# Mutations in a minibinder against the ArsD repressor

The starting design is an 87-residue minibinder that lays its first and third helices against ArsD, the arsenical resistance operon transcriptional repressor of an Acidiferrobacteraceae bacterium.

Starting design: SIKKILKAFMKEIIKILFKVADELPDDLSEKLLDKMIDSIVDKAIKQLRKAFKDSDDEEDKKAYRIMVKNLKQFKKNLKKFIKKAKQ

Target: MTGKLQVYDPVQCCATGACGPDADDEPAQFAASLEWLKSSGVSVERFNLGFEPGEFATNDTVKSKLETEGIECLPLLIANNQVIKTGGYMSRKDLAAAFQLDLPQVLKIDTKNQGSGCCG

Backbone model:
Amino acid sequence: MTGKLQVYDPVQCCATGACGPDADDEPAQFAASLEWLKSSGVSVERFNLGFEPGEFATNDTVKSKLETEGIECLPLLIANNQVIKTGGYMSRKDLAAAFQLDLPQVLKIDTKNQGSGCCG
Amino acid sequence: SIKKILKAFMKEIIKILFKVADELPDDLSEKLLDKMIDSIVDKAIKQLRKAFKDSDDEEDKKAYRIMVKNLKQFKKNLKKFIKKAKQ
Repeated sequence: MTGKLQVYDPVQCCATGACGPDADDEPAQFAASLEWLKSSGVSVERFNLGFEPGEFATNDTVKSKLETEGIECLPLLIANNQVIKTGGYMSRKDLAAAFQLDLPQVLKIDTKNQGSGCCG
Repeated sequence: SIKKILKAFMKEIIKILFKVADELPDDLSEKLLDKMIDSIVDKAIKQLRKAFKDSDDEEDKKAYRIMVKNLKQFKKNLKKFIKKAKQ
């Protein structure tokens, strides 16, 4: 296991969940990036304030951010006990950098359309 | 907007959540906390209803309905957490 990512989502799910017929922009891309991280050996935990409020209240880092910045600090991303993002999600490139993982960008620029994954 | 309504409501709810997590004195009974949570969440739902009452936008109506559902779920899970924390 190369690391641990914890994602703390807000109650407001319309923009971050699959709301509406075409709500597959940033939330869908982030969900795919989380699946990629899991397949790469990263432990991924994802908590929603509406479903697991206790997880927010018992994590001192999350509690501190909510007390100082309010709900606007969510989504909150924590890598190995350090906050790496507030108020938004991260690209797959930035997630890979945070965990020192290899992306296809190491080898190829645009040699494939499918099958070997994505490169940025 | 939904974000503005949630910002105001969430400030109060987060205070309750953290007071429960810090094991506040016994004078904050489970029944009192349940009433406070109901009051705050029902007020938020009422404000959402008022803001989207006459909307013709289908996306607004969908967003309102999803948020109301999620707030009701949040209320349920807050009460579960309080019950566990109070024993």

On binder helix 1, M10 contacts target V11 and I71, L17 and A21 meet target A57, and F18 lies against target A57, K63, L66 and E67. Binder K7 and D22 form salt bridges with target E72 and K63, respectively. On helix 3, F74, N77, L78 and F81 cover target residues between L49 and A57.

All structures and binding effects described here are computed, not measured. Each design modifies the parent sequence, the best so far, and its mutations are carried forward only where stated.

(1) Binding with I to L at position 14, L to Y at position 17 and A to S at position 21 is predicted to be severely impaired. No reliable placement emerges. Binder L17 and A21 both touch target A57 in the parent sequence, so added bulk or hydroxyl groups may suit that nonpolar spot poorly.

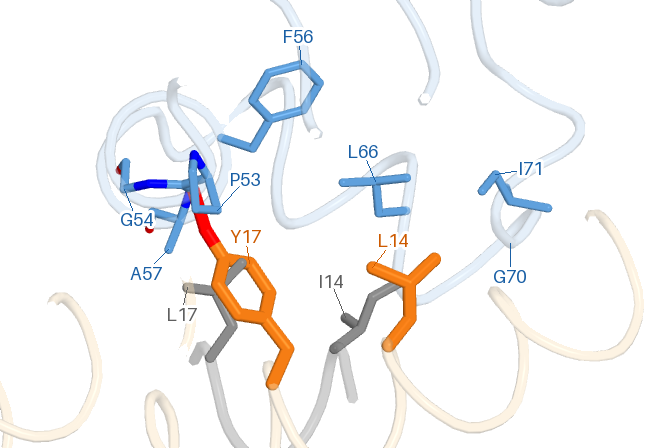
L to Y at position 17 and I to L at position 14 near target P53, A57 and L66, with old side chains gray, new ones orange and target residues blue. Dashes in these pictures mark polar contacts in a single prediction; the text goes by what most predictions agree on, which may be fewer bonds.

(2) Together, M to F at position 10, L to Y at position 78 and F to N at position 81 are expected to weaken the complex greatly. The binder's position becomes uncertain. The original residues cover target V11, I71, P53, G54 and A57, suggesting disrupted nonpolar packing on either helix or both.

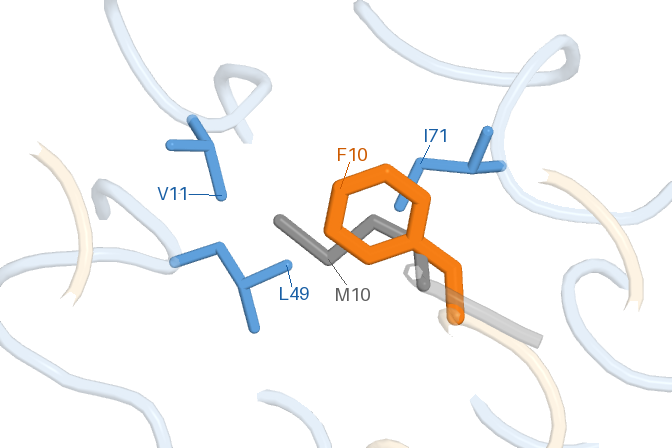
M to F at position 10, with target V11, L49 and I71.

(3) This design carries I to N at position 66 and L to I at position 71. Predicted affinity improves. Position 66 gives up its packing against target C14, which binder L6 and M10 now contact, while position 71 shifts its faint contact from target V11 to C14. Helix 3 loses some other packing, so the gain may come from helix 1. This becomes the parent sequence.

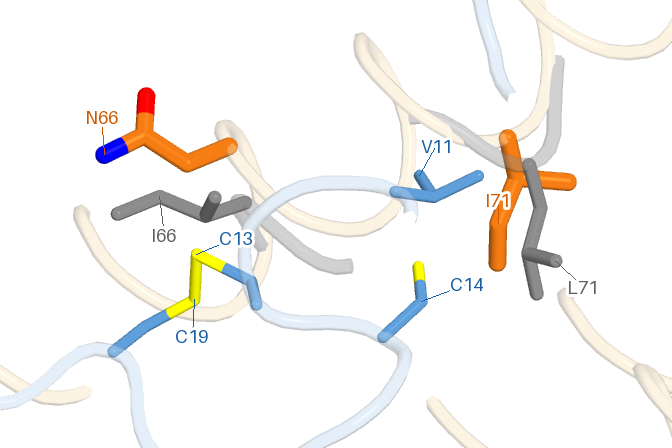
I to N at position 66 and L to I at position 71, with target V11, C13, C14 and C19.

(4) Owing to K to R at position 72 and F to W at position 81, the modelled complex weakens. Position 72 stays off the interface, and tryptophan meets target G54 and A57 as phenylalanine does. The binder shifts, gaining contacts with target V11 and I71 but losing others with C14 and A57. Neither mutation is clearly responsible.

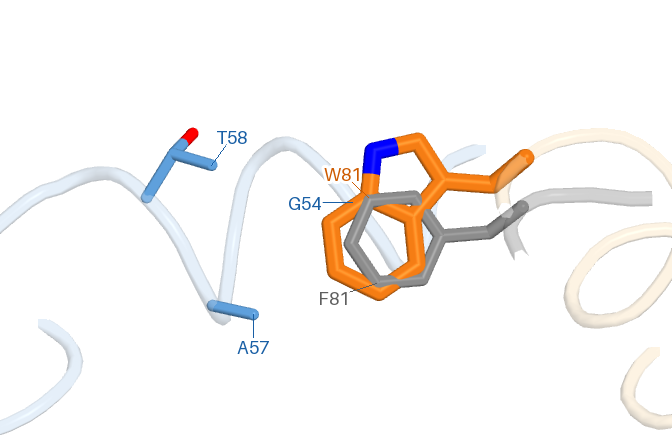
F to W at position 81, with target G54, A57 and T58.

(5) Once M to L at position 10, L to F at position 17 and N to Q at position 70 are introduced, the binder is predicted to bind far more loosely. It finds no dependable pose. Reshaped packing near target V11 and P53 could contribute, as could lengthening binder N70, which hydrogen-bonds to the backbone of target Q12.

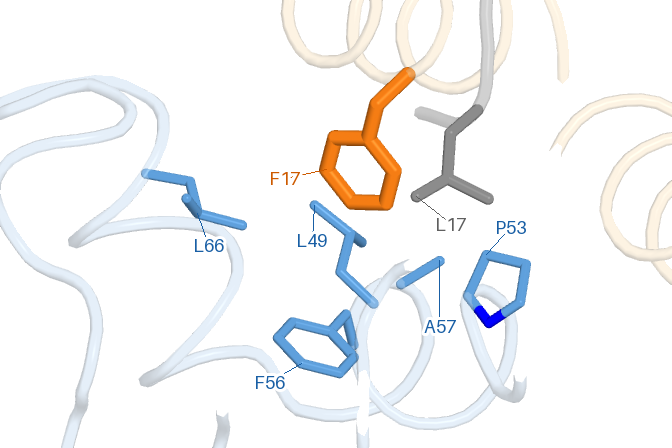
L to F at position 17, with target P53, F56 and A57.

(6) Applied together, I to W at position 14, F to Y at position 18 and A to D at position 63 are predicted to be highly detrimental to binding. The arrangement is unresolved. Larger side chains may crowd target L66, and aspartate puts charge where alanine rests against target C19.

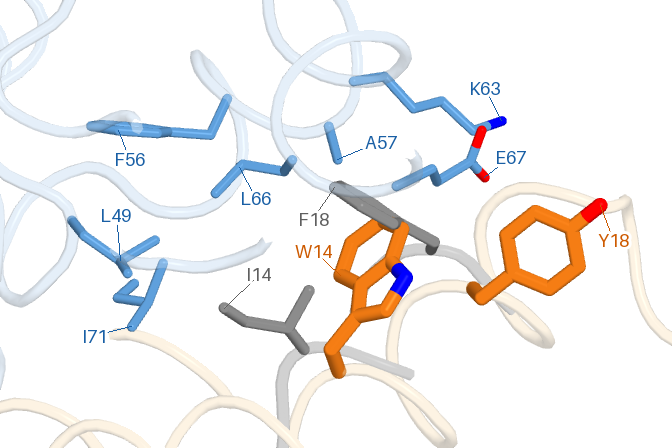
F to Y at position 18 and I to W at position 14, overlaid on the parent pose near target K63, L66 and I71.

(7) Binding with M to D at position 10 and N to L at position 66 is predicted to be strongly impaired. Position 10 trades target V11, C14 and L49 for I71, while binder L66 reaches target A15. The binder moves and loses its salt bridge to target K63. A carboxylate probably suits methionine's hydrophobic surroundings poorly.

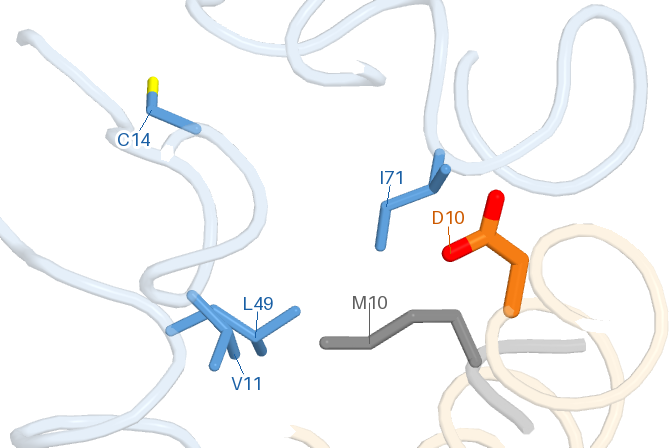
M to D at position 10, with target V11, C14, L49 and I71.

(8) The mutations I to L at position 14, A to R at position 21 and M to Y at position 67 are expected to leave binding about unchanged. Leucine sits more firmly against target L49 and L66, arginine keeps target A57, and tyrosine loses methionine's contact with target C19. These effects may cancel, and the parent sequence stands.

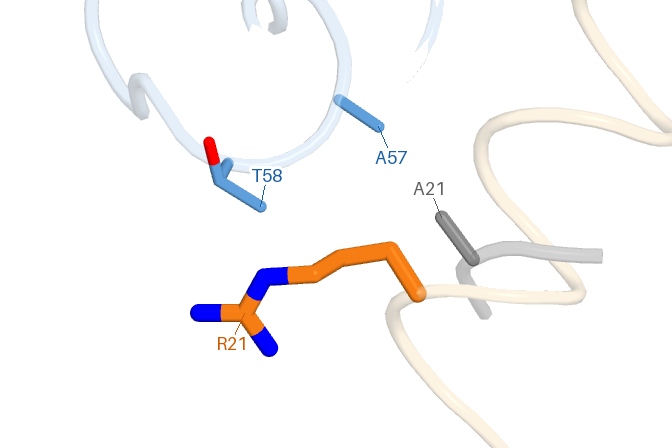
A to R at position 21, with target A57 and T58.

(9) This design carries L to I at position 78 and F to L at position 81. Predicted affinity worsens sharply, and no credible pose results. Binder L78 only grazes target P53 in the parent sequence, so removing the ring over target G54 and A57 seems the likelier cause.

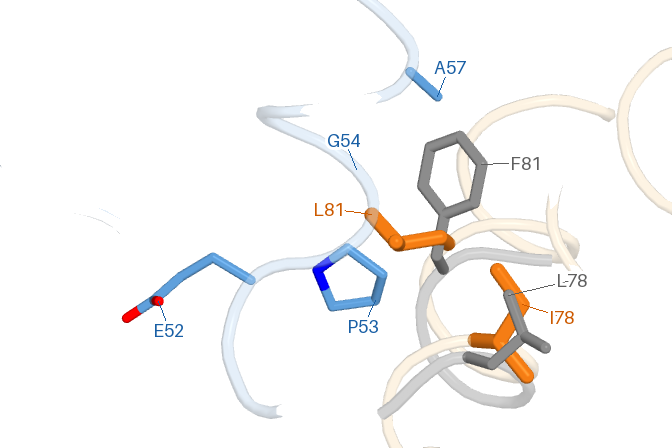
F to L at position 81 and L to I at position 78, overlaid on the parent pose near target P53, G54 and A57.

(10) Owing to K to R at position 7, F to Y at position 18 and F to E at position 74, the modelled complex weakens greatly. Its geometry is uncertain. Arginine could preserve the salt bridge to target E72, but glutamate replaces a ring lying on target V11, L49 and G50, plausibly burying a charge. Tyrosine may add to the cost.

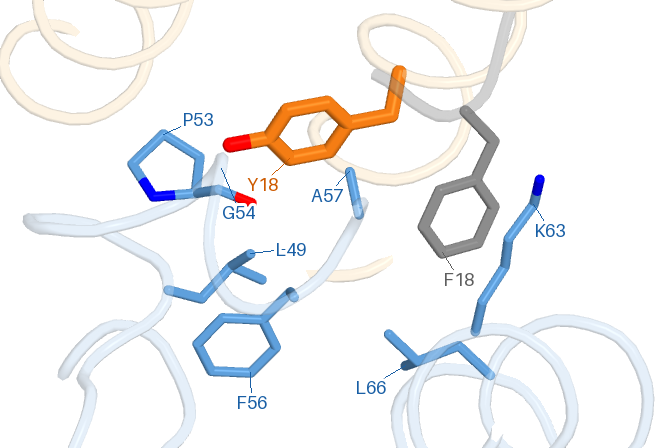
F to Y at position 18, overlaid on the parent pose near target A57, K63 and L66.

(11) Once K to A at position 7, L to K at position 17 and F to L at position 18 are introduced, much looser binding is predicted. The binder cannot be placed reliably. Possible causes are removing the partner of target E72, adding charge beside target P53 and covering target L66 less fully.

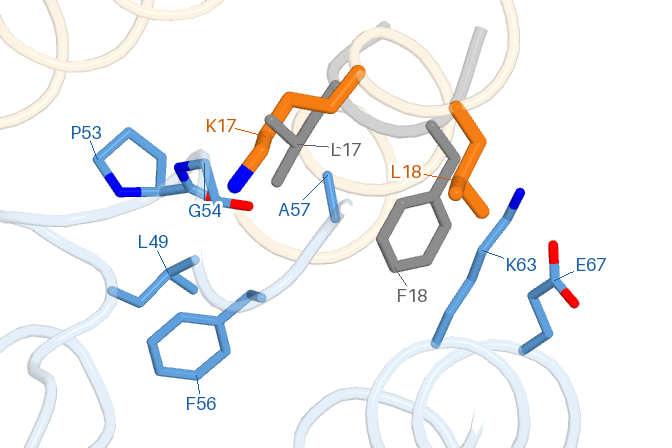
F to L at position 18 and L to K at position 17, overlaid on the parent pose near target P53, A57 and K63.

(12) Applied together, M to P at position 10, L to A at position 17 and F to Y at position 18 are predicted to harm binding severely. No convincing complex forms. Proline may distort helix 1, and alanine offers less surface than leucine to target P53 and A57.

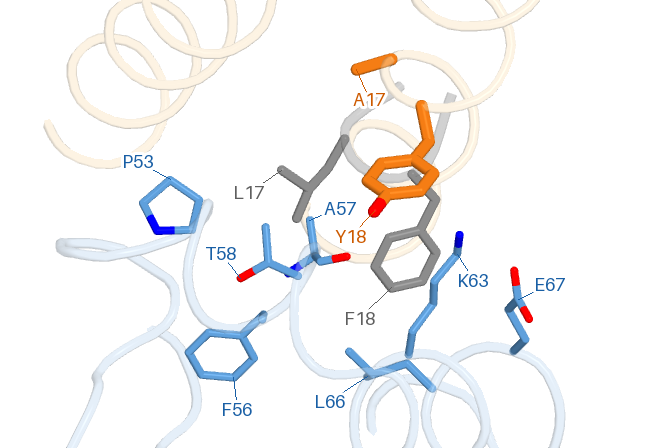
F to Y at position 18 and L to A at position 17, overlaid on the parent pose near target P53, A57 and L66.

(13) Binding with A to I at position 21, L to K at position 28 and F to W at position 81 is predicted to improve. Isoleucine keeps target A57 and adds K63, tryptophan extends beyond target G54 and A57 to T58, and loop position 28 makes no lasting contact before or after. The binder shifts, with helix 1 leaving target C14 and gaining contacts at target P10, V11 and I71. Tryptophan also appears in design 4, so any benefit from it seems to depend on context. This becomes the parent sequence.

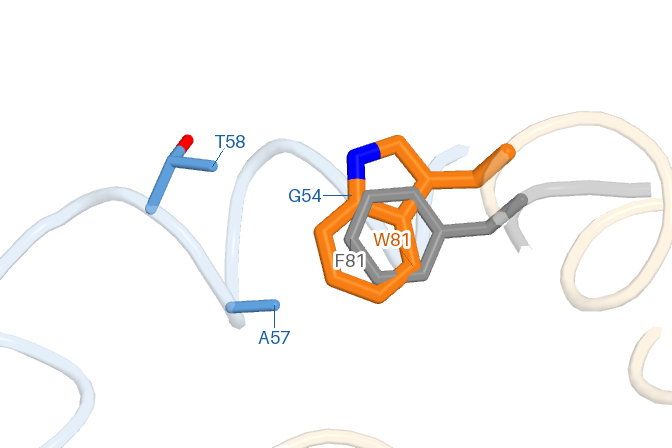
F to W at position 81, with target G54, A57 and T58.

(14) Together, L to H at position 6 and I to R at position 14 are expected to weaken the complex greatly. Histidine gains packing against target C13 and C19, but arginine only brushes target L66 and I71, where isoleucine sits firmly. That hydrophobic patch probably disfavors charge.

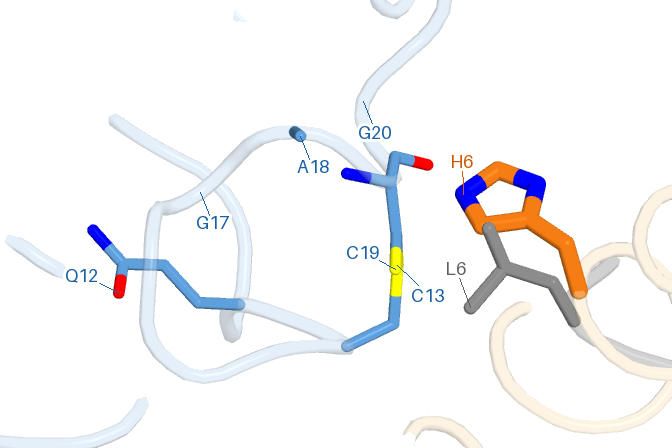
L to H at position 6, with target Q12, C13 and C19.

(15) This design carries M to L at position 10 and F to L at position 18. Predicted affinity worsens. Position 10 exchanges target P10 and V11 for C19, position 18 loses target K63, and binder D22 approaches the similarly charged target E67. Shorter reach and repulsion may both contribute.

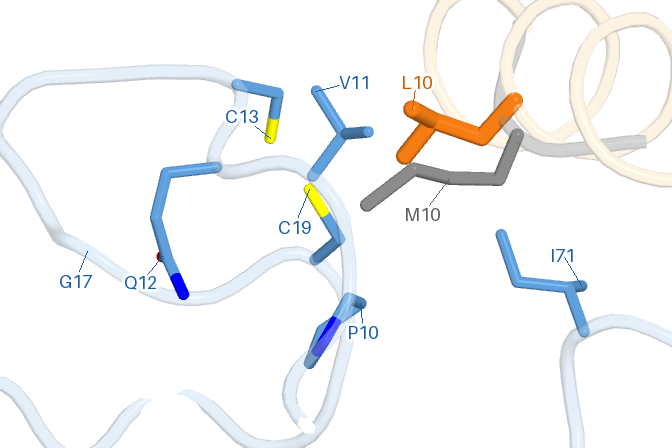
M to L at position 10, with target P10, V11, C19 and I71.

(16) Owing to L to K at position 6, K to Q at position 7 and L to V at position 17, the modelled complex weakens sharply. The new lysine meets target C13, but binder positions 7 and 11 release target I71. Of leucine's light contacts at position 17, valine retains only target L49. Helix 1 may therefore sit less securely.

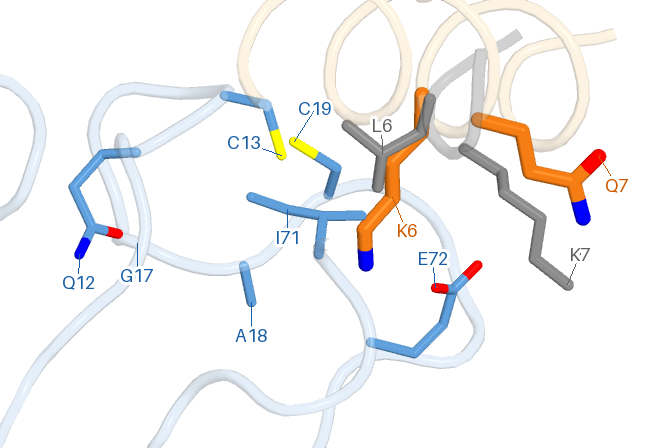
L to K at position 6 and K to Q at position 7, with target C13, I71 and E72.

(17) Once M to H at position 10, I to N at position 14 and M to H at position 67 are introduced, far looser binding is predicted. Position 10 loses target P10 and V11, position 14 loses target L66, and position 67 still skims target Q12. Polar side chains appear to be poor substitutes at the first two sites.

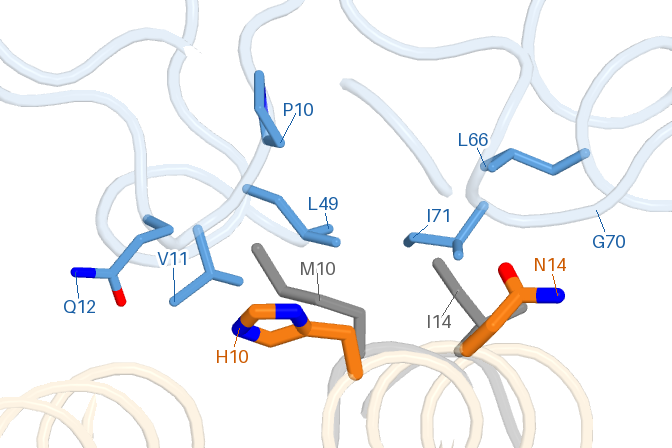
M to H at position 10 and I to N at position 14, with target P10, V11, L66 and I71.

(18) Applied together, K to S at position 11, N to E at position 77 and L to V at position 78 are predicted to be highly detrimental to binding. No trustworthy pose remains. Binder N77 hydrogen-bonds to the backbone of target G50, a bond that glutamate, lacking a side-chain donor, may not sustain. The shorter residues at positions 11 and 78 may also fall short of target I71 and P53.

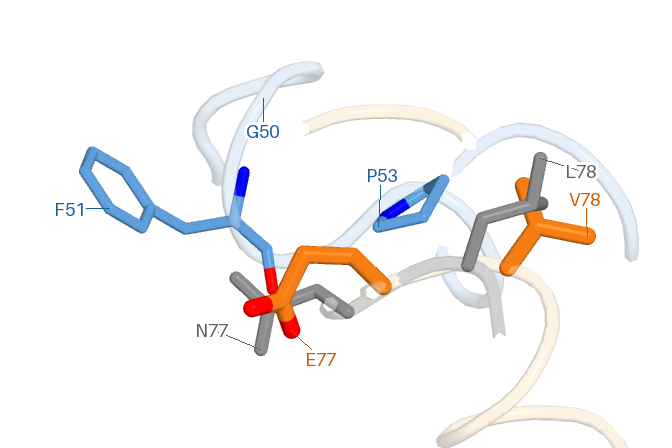
N to E at position 77 and L to V at position 78, with target G50, F51 and P53.

Design 13 is the best overall, with a confidently modelled interface and far better predicted binding than the start. It combines I21, K28 and W81 with N66 and I71 from design 3.

Final design: SIKKILKAFMKEIIKILFKVIDELPDDKSEKLLDKMIDSIVDKAIKQLRKAFKDSDDEEDKKAYRNMVKNIKQFKKNLKKWIKKAKQ

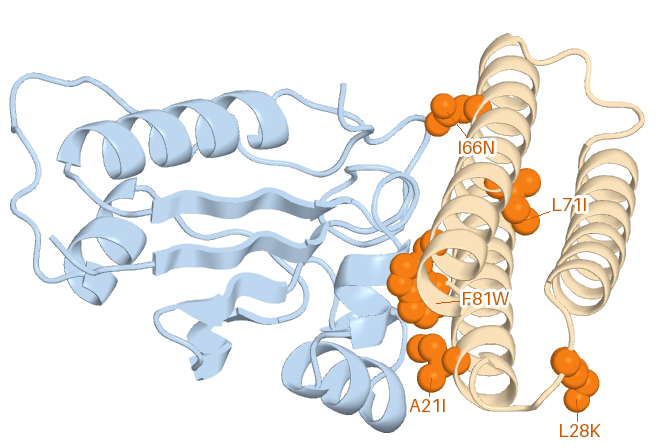
The final complex, with the target pale blue, the binder pale orange and side chains that differ from the start as orange spheres.

The predictions favor a largely hydrophobic face spanning two helices, although every design combines mutations, so individual preferences are inferences. On helix 1, they favor flexible methionine at position 10 against target P10, V11 and I71, and aliphatic residues at 13 and 14 against target V11, L49, L66 and I71. They also favor leucine at 17, phenylalanine at 18 across target K63, L66 and E67, and isoleucine at 21 beside target A57. Long lysine side chains at 7 and 11 rest against target I71.

On helix 3, the predictions favor phenylalanine at position 74 and leucine at 78 around target P53, asparagine at 77 for the backbone hydrogen bond to target G50, and an aromatic ring at 81 over target G54 and A57. They argue against charge at binder positions 10, 14, 17, 74 and 77, proline within helix 1, tyrosine or leucine at 18, and loss of the ring at 81.